A binder for this site on a surface-adhesin E family protein has a mixed chemical problem to solve. The surface spans strands and loops, and sets aromatic and aliphatic side chains among polar and charged ones. Covering nonpolar groups can pay, but stripping water from a polar group is costly unless it gains a new partner.

Target sequence: MKRLFAPVLVSMVLVGTAHSANWQELTRGDHVRLLVDLGSMKFDSAGFVRAWVKWEYDSPQTWTENIRYKTKVVQYNIDCRGGRFDNPAGYIYRSDGTVATSWDLPSPMKSIVPDSVADVVTTGLCAGSR

Starting binder, a 68-residue minibinder: MSFFSPEEAEGYYQLYLRVMAHPEMRRIFLEYVERNREKYAERFRSSGLTSFEMLLEIVDDFRDKAMQ

In silico complex, binder last:
Amino acid sequence: MKRLFAPVLVSMVLVGTAHSANWQELTRGDHVRLLVDLGSMKFDSAGFVRAWVKWEYDSPQTWTENIRYKTKVVQYNIDCRGGRFDNPAGYIYRSDGTVATSWDLPSPMKSIVPDSVADVVTTGLCAGSR
Amino acid sequence: MSFFSPEEAEGYYQLYLRVMAHPEMRRIFLEYVERNREKYAERFRSSGLTSFEMLLEIVDDFRDKAMQ
Repeated sequence: MKRLFAPVLVSMVLVGTAHSANWQELTRGDHVRLLVDLGSMKFDSAGFVRAWVKWEYDSPQTWTENIRYKTKVVQYNIDCRGGRFDNPAGYIYRSDGTVATSWDLPSPMKSIVPDSVADVVTTGLCAGSR
Repeated sequence: MSFFSPEEAEGYYQLYLRVMAHPEMRRIFLEYVERNREKYAERFRSSGLTSFEMLLEIVDDFRDKAMQ
């Protein structure tokens, strides 16, 4: 009789809690646009916002001398009422879409500097808290 | 003189330890520090920071660069 090994369980069961990404443009600058993933965005009752923000560049950039990339995706954890934020995780993608590097490095929250990138992000994400 | 509260200083020191424990991040961090050696030396000479405080500023600067 056949040896149908079902040792390969359908991987969908093991992966099957992912939300669908929903990238919406937050702002646009010279040669770059910033998008937020509304599909993974979270708010809590303490006024914190967690979201993934994407930088899409028109042309390759250098993260370090040896790392060329075109897309950066960074997690924001924002204290909207305290005016502080952290970037606990991120991914750097090459032009071909492969991961060049990533980090999971929670750090102390920092004050949001006026007219900084963080200020732009918080303006777009903390609508009811600013 | 220190620009970090005790809580912030501990947090940045723990971040430093996590970076140094991760081989790829350690390599990238050390390369970043070497490339910016002159900037950090000047900051250290002009600021009155202790060596420990200077380390924490470097770690904070590295975190900012990775986000940009």

Every structure and outcome here comes from prediction, and none has been measured. The starting binder, which has no reliably predicted placement on the target, is the first working design. Each swap is made in the working design and judged against it.

## Trial 1: R63L

Q: What does R63L do in the binder's third helix?

A: It underperforms in silico. A positive charge gives way to a nonpolar branch, but neither version docks reliably, so no contact explains the result.

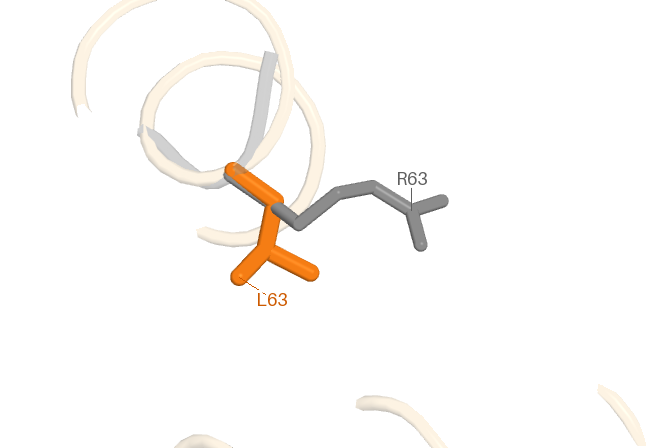
R63L, with the old binder overlaid on the new pose and no target residue near enough to draw; close-ups show old side chains in gray, new in orange and target residues in blue. Only one of the repeated predictions is pictured each time, with dashes for its possible hydrogen bonds; the text follows the consensus of the predictions, so the two can differ.

## Trial 2: D64V

Q: How does D64V fare at the next binder position?

A: It is computed to be unfavorable. Valine removes a negative charge, and the binder's placement remains uncertain.

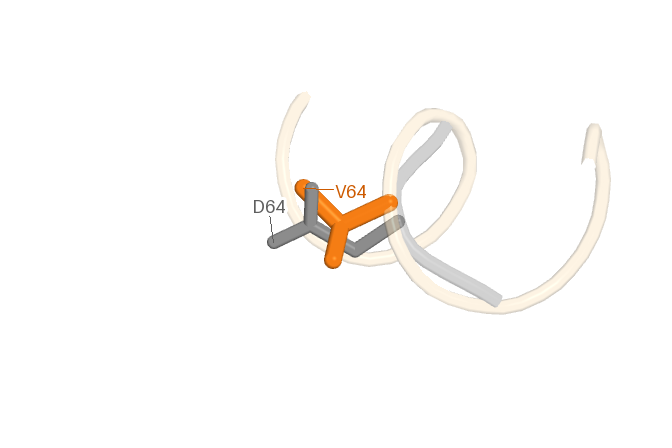
D64V, with the old binder overlaid on the new pose and no target residue in range.

## Trial 3: M67S

Q: What follows from M67S in the binder's terminal loop?

A: The variant underperforms in silico. Small, polar serine replaces a long nonpolar chain, with no dependable contacts to compare.

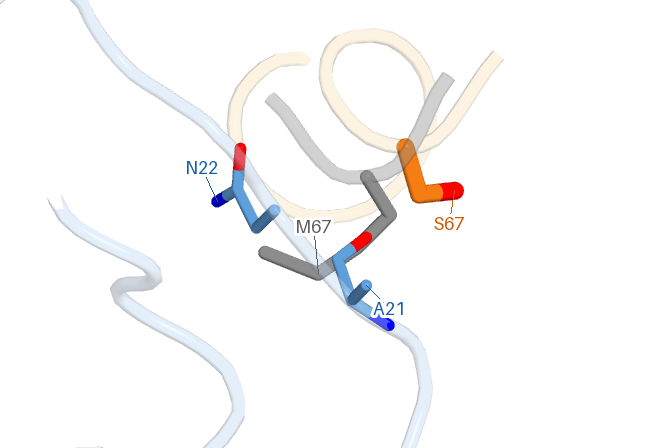
M67S near target A21 and N22, with the old binder overlaid on the new pose.

## Trial 4: D64A

Q: How does D64A compare with the working design?

A: This swap is also computed to be unfavorable. Alanine generally suits helices, yet like valine it leaves the docking unresolved.

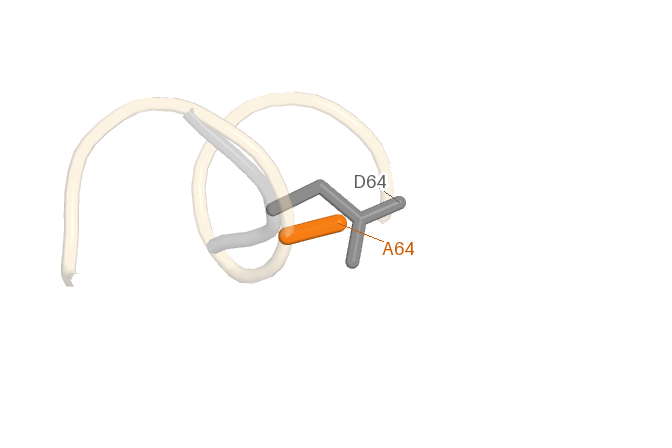
D64A, with the old binder overlaid on the new pose and no target residue nearby.

## Trial 5: E24N

Q: What does E24N do in the binder's second helix?

A: It underperforms in silico. Asparagine is shorter and uncharged, but without a trustworthy pose the cause is unclear. The starting binder remains the working design.

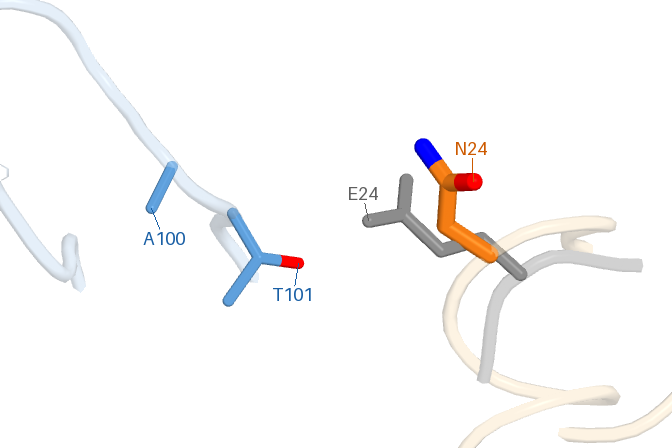
E24N with target A100 and T101.

## Trial 6: M67L

Q: What happens with M67L in the terminal loop?

A: The modelled interface improves, and the swap is kept. Where the methionine design had no settled placement, leucine lies against target W63, W103 and L105. Its branched, less flexible side chain probably fits this nonpolar patch better than methionine, while serine would offer it little surface.

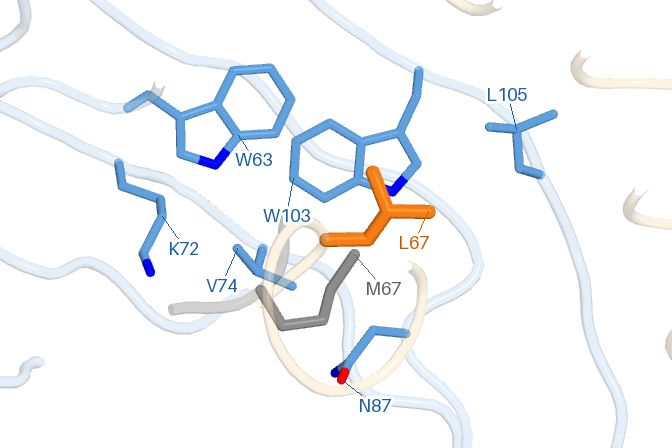
M67L with target W63, K72, V74, N87, W103 and L105.

## Trial 7: Y12W

Q: How does Y12W fare in the binder's first helix?

A: The modelled interface deteriorates. Binder Y12 rests against target P108, a common pairing of aromatic ring and proline. With tryptophan the docking becomes uncertain, perhaps because the larger ring fits poorly.

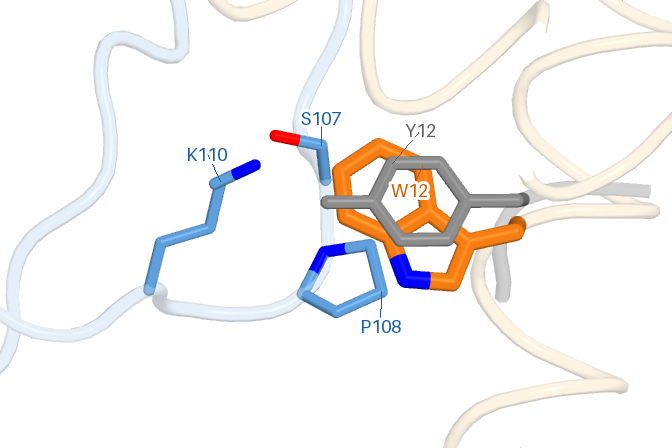
Y12W with target S107, P108 and K110.

## Trial 8: L15I

Q: What is the effect of L15I, a turn further along?

A: It is computed to be strongly unfavorable. Binder L15 meets target L105, whereas the isoleucine variant has no reliable placement. The two are isomers, so shape is the likely issue: isoleucine branches closer to the backbone and suits helices less well.

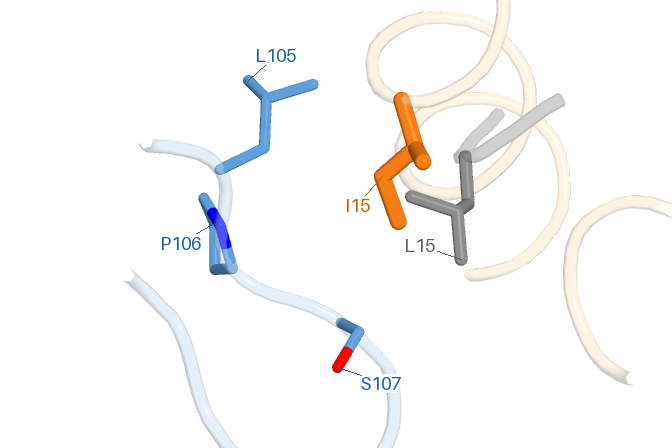
L15I with target L105, P106 and S107.

## Trial 9: Y12F and R18H

Q: What do Y12F and R18H do together in the first helix?

A: The pair underperforms in silico. Binder Y12 lies on target P108, and binder R18 grazes target L105 and P106. The variant, which lacks tyrosine's hydroxyl and arginine's reach, no longer docks convincingly. Either swap could be responsible.

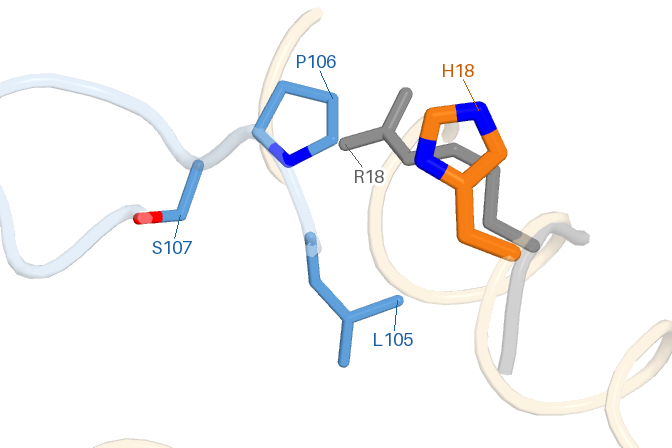
R18H with target L105, P106 and S107.

## Trial 10: L67A

Q: What follows from L67A in the terminal loop?

A: The modelled interface deteriorates sharply, and the pose becomes unreliable. Alanine's methyl group is probably too short to cover target W63, W103 and L105 as leucine does. Together with the serine and methionine results, this suggests that both nonpolar bulk and shape matter here.

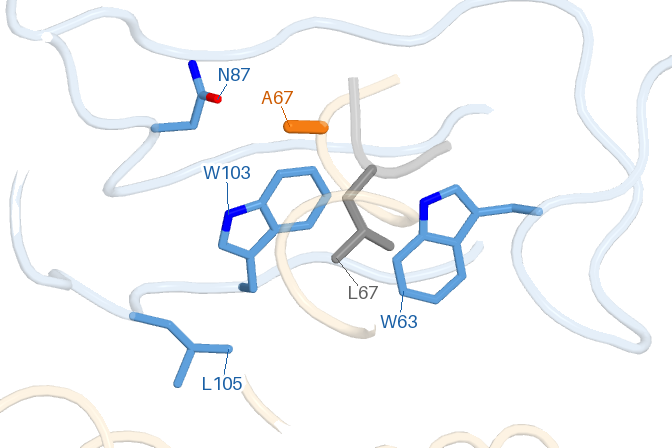
L67A with target W63, N87, W103 and L105.

## Trial 11: R18W

Q: How does R18W fare in the first helix?

A: It underperforms in silico by a wide margin. Binder R18 only brushes target L105 and P106, and tryptophan leaves no dependable pose. So light a contact explains little, though a flexible chain may fit where a rigid ring cannot.

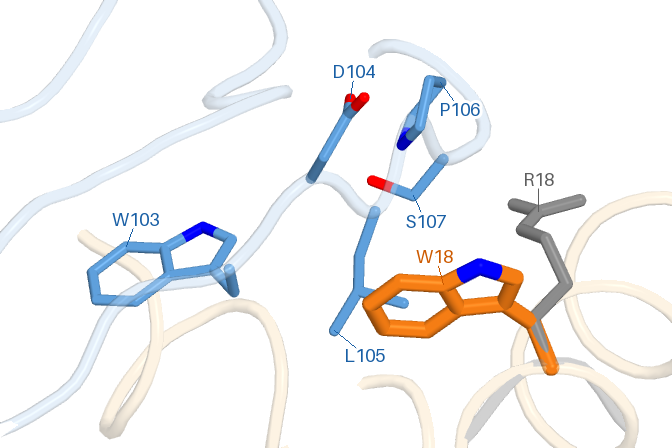
R18W overlaid on the earlier pose, with target W103 through S107.

## Trial 12: Y12I and D60W

Q: What comes of combining Y12I in the first helix with D60W in the third?

A: The combination is computed to be strongly unfavorable, with no clear docking. It removes both the ring resting on target P108 and the carboxylate of binder D60, which forms a salt bridge with target K110. Their separate costs are unknown.

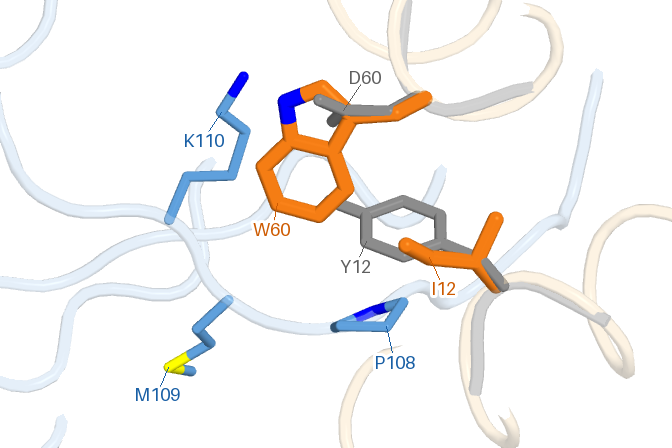
D60W and Y12I overlaid on the earlier pose, with target P108, M109 and K110.

## Trial 13: R63Y

Q: What does R63Y do in the third helix?

A: The modelled interface deteriorates. Binder R63 forms a salt bridge with target D86 and hydrogen bonds to target S107 and the backbone of P108. It also presses against target S107 and K110, despite sharing the lysine's charge. Tyrosine cannot supply that salt bridge, which may be why the pose turns uncertain.

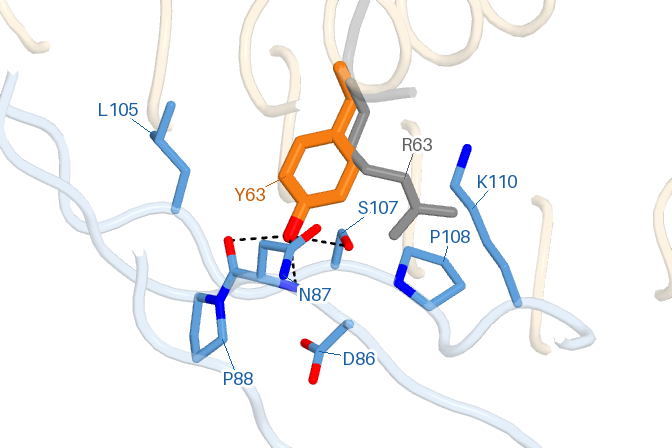
R63Y with target D86, S107, P108, K110 and their neighbors.

## Trial 14: D64K

Q: What is the effect of D64K, next door on the binder?

A: It underperforms heavily in silico, leaving no credible pose. Binder D64 forms a salt bridge with target K110. Lysine probably turns that attraction into repulsion, and the earlier valine and alanine results also fit a preference for an acid here.

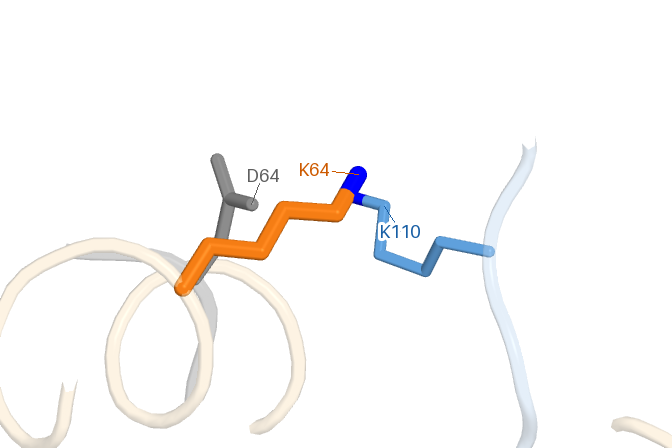
D64K overlaid on the earlier pose, with target K110.

## Trial 15: R63L

Q: How does R63L fare now that the binder carries L67?

A: It is computed to be strongly unfavorable, and the binder loses its defined placement. Leucine can neither pair with target D86 nor hydrogen-bond to target S107 or P108 through its side chain. Tyrosine's polar tip might explain its smaller penalty.

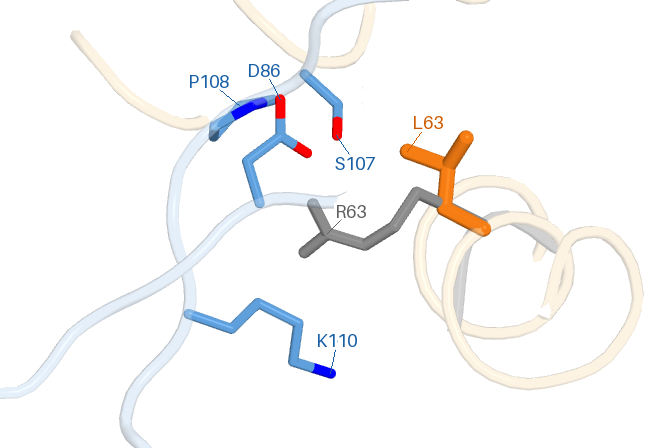
R63L overlaid on the earlier pose, with target D86, S107, P108 and K110.

## Trial 16: A66Y

Q: What happens with A66Y at the end of the third helix?

A: The modelled interface improves greatly, and A66Y joins M67L in the working design. Alanine offers only a backbone hydrogen bond to target W63. Tyrosine keeps that bond and lays its ring against target W63 and T64. Elsewhere, binder I28 gains contact with target T64, while binder R63 loses its hydrogen bond to target S107. The added packing probably outweighs that loss.

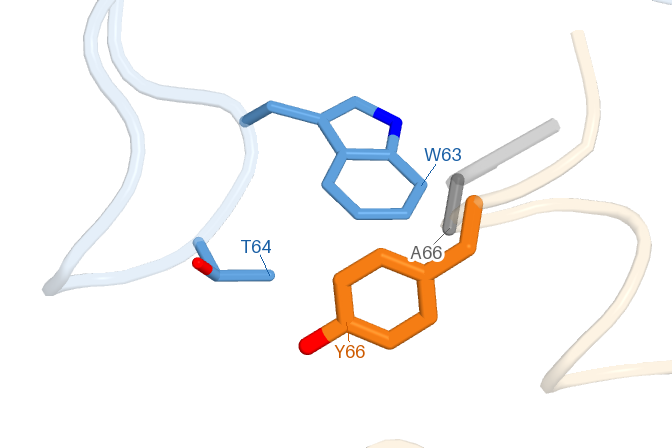
A66Y with target W63 and T64.

## Trial 17: M25Y

Q: What does M25Y do in the second helix?

A: The modelled interface deteriorates severely. Binder M25 sits against target L105, but the tyrosine variant cannot be placed reliably. Methionine can bend to fill a space that a broad, stiff ring may overcrowd.

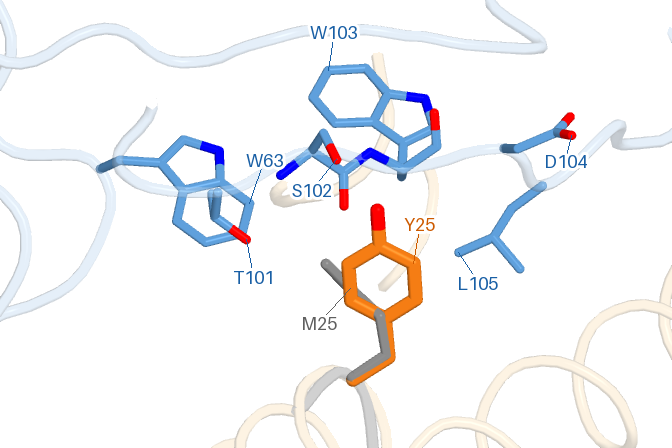
M25Y overlaid on the earlier pose, with target W63 and T101 through L105.

## Trial 18: H22N and I28V

Q: How do H22N, in a binder loop, and I28V, in the second helix, fare together?

A: The pair outperforms the working design in silico, and both swaps are kept. Neither histidine nor asparagine at binder position 22 holds a steady target contact. The smaller valine touches target W63 and T64 just as isoleucine does, while binder Y66 loses contact with target T64. These contacts do not explain the gain, and neither swap can be credited alone.

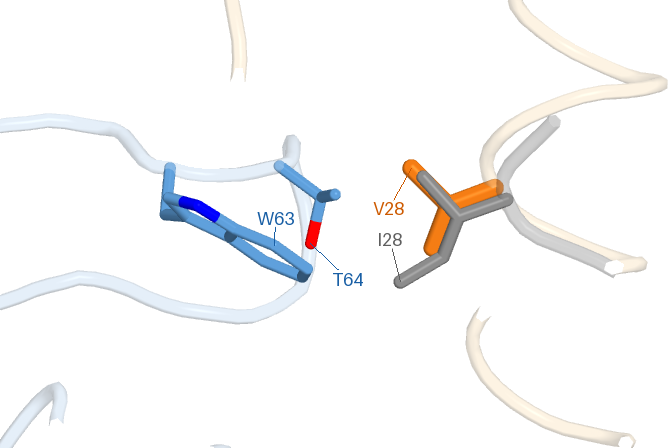
I28V with target W63 and T64.

## Trial 19: M25Y

Q: What does M25Y do with N22 and V28 in place?

A: Again it is computed to be strongly unfavorable, with no trustworthy pose. Binder M25 now touches target W63 as well as L105. Shortening nearby binder residue 28 apparently does not make room for a ring, so methionine stays.

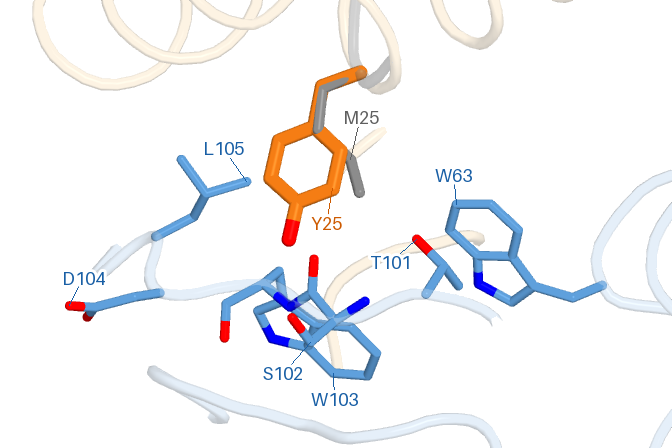
M25Y overlaid on the earlier pose, with target W63, W103, L105 and their neighbors.

## The resulting design

The best design comes from trial 18 and carries H22N, I28V, A66Y and M67L. It far outperforms the starting binder in silico, and its interface is predicted with confidence.

Final sequence: MSFFSPEEAEGYYQLYLRVMANPEMRRVFLEYVERNREKYAERFRSSGLTSFEMLLEIVDDFRDKYLQ

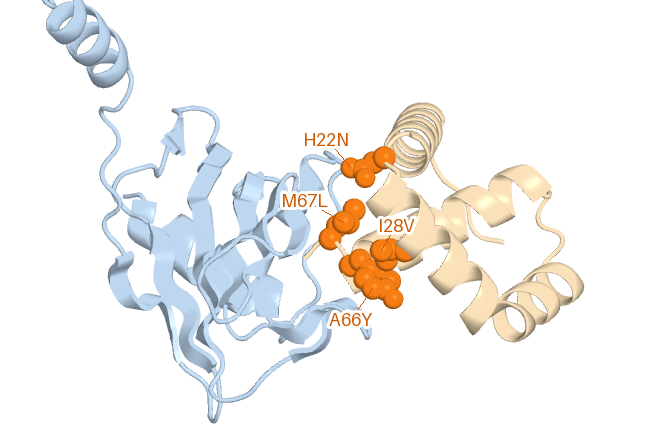
The final complex, with the target in pale blue, the binder in pale orange and side chains that differ from the start as orange spheres.

The predictions favor close-fitting cover for the target's nonpolar patch. That means leucine at binder position 67 against target W103 and L105, tyrosine at 66 against target W63, leucine at 15 against target L105, and flexible methionine at 25 against target W63 and L105. Binder V28 adds packing on target W63 and T64, binder Y12 on target P108, and binder R18 on target L105.

They also favor matched charges: arginine at binder position 63 for target D86 and the P108 backbone, and acids at 60 and 64 for target K110, although position 60 is never tested alone. Hydrogen bonds complete the modelled interface, from binder E24 to target T101 and through backbone links joining binder Y66 to target W63 and binder Q68 to target K72.

The changes to avoid, by these predictions, are small residues at binder position 67, isoleucine at 15, tryptophan at 12 or 18, tyrosine at 25, asparagine at 24, and loss or reversal of the charge at 63 or 64.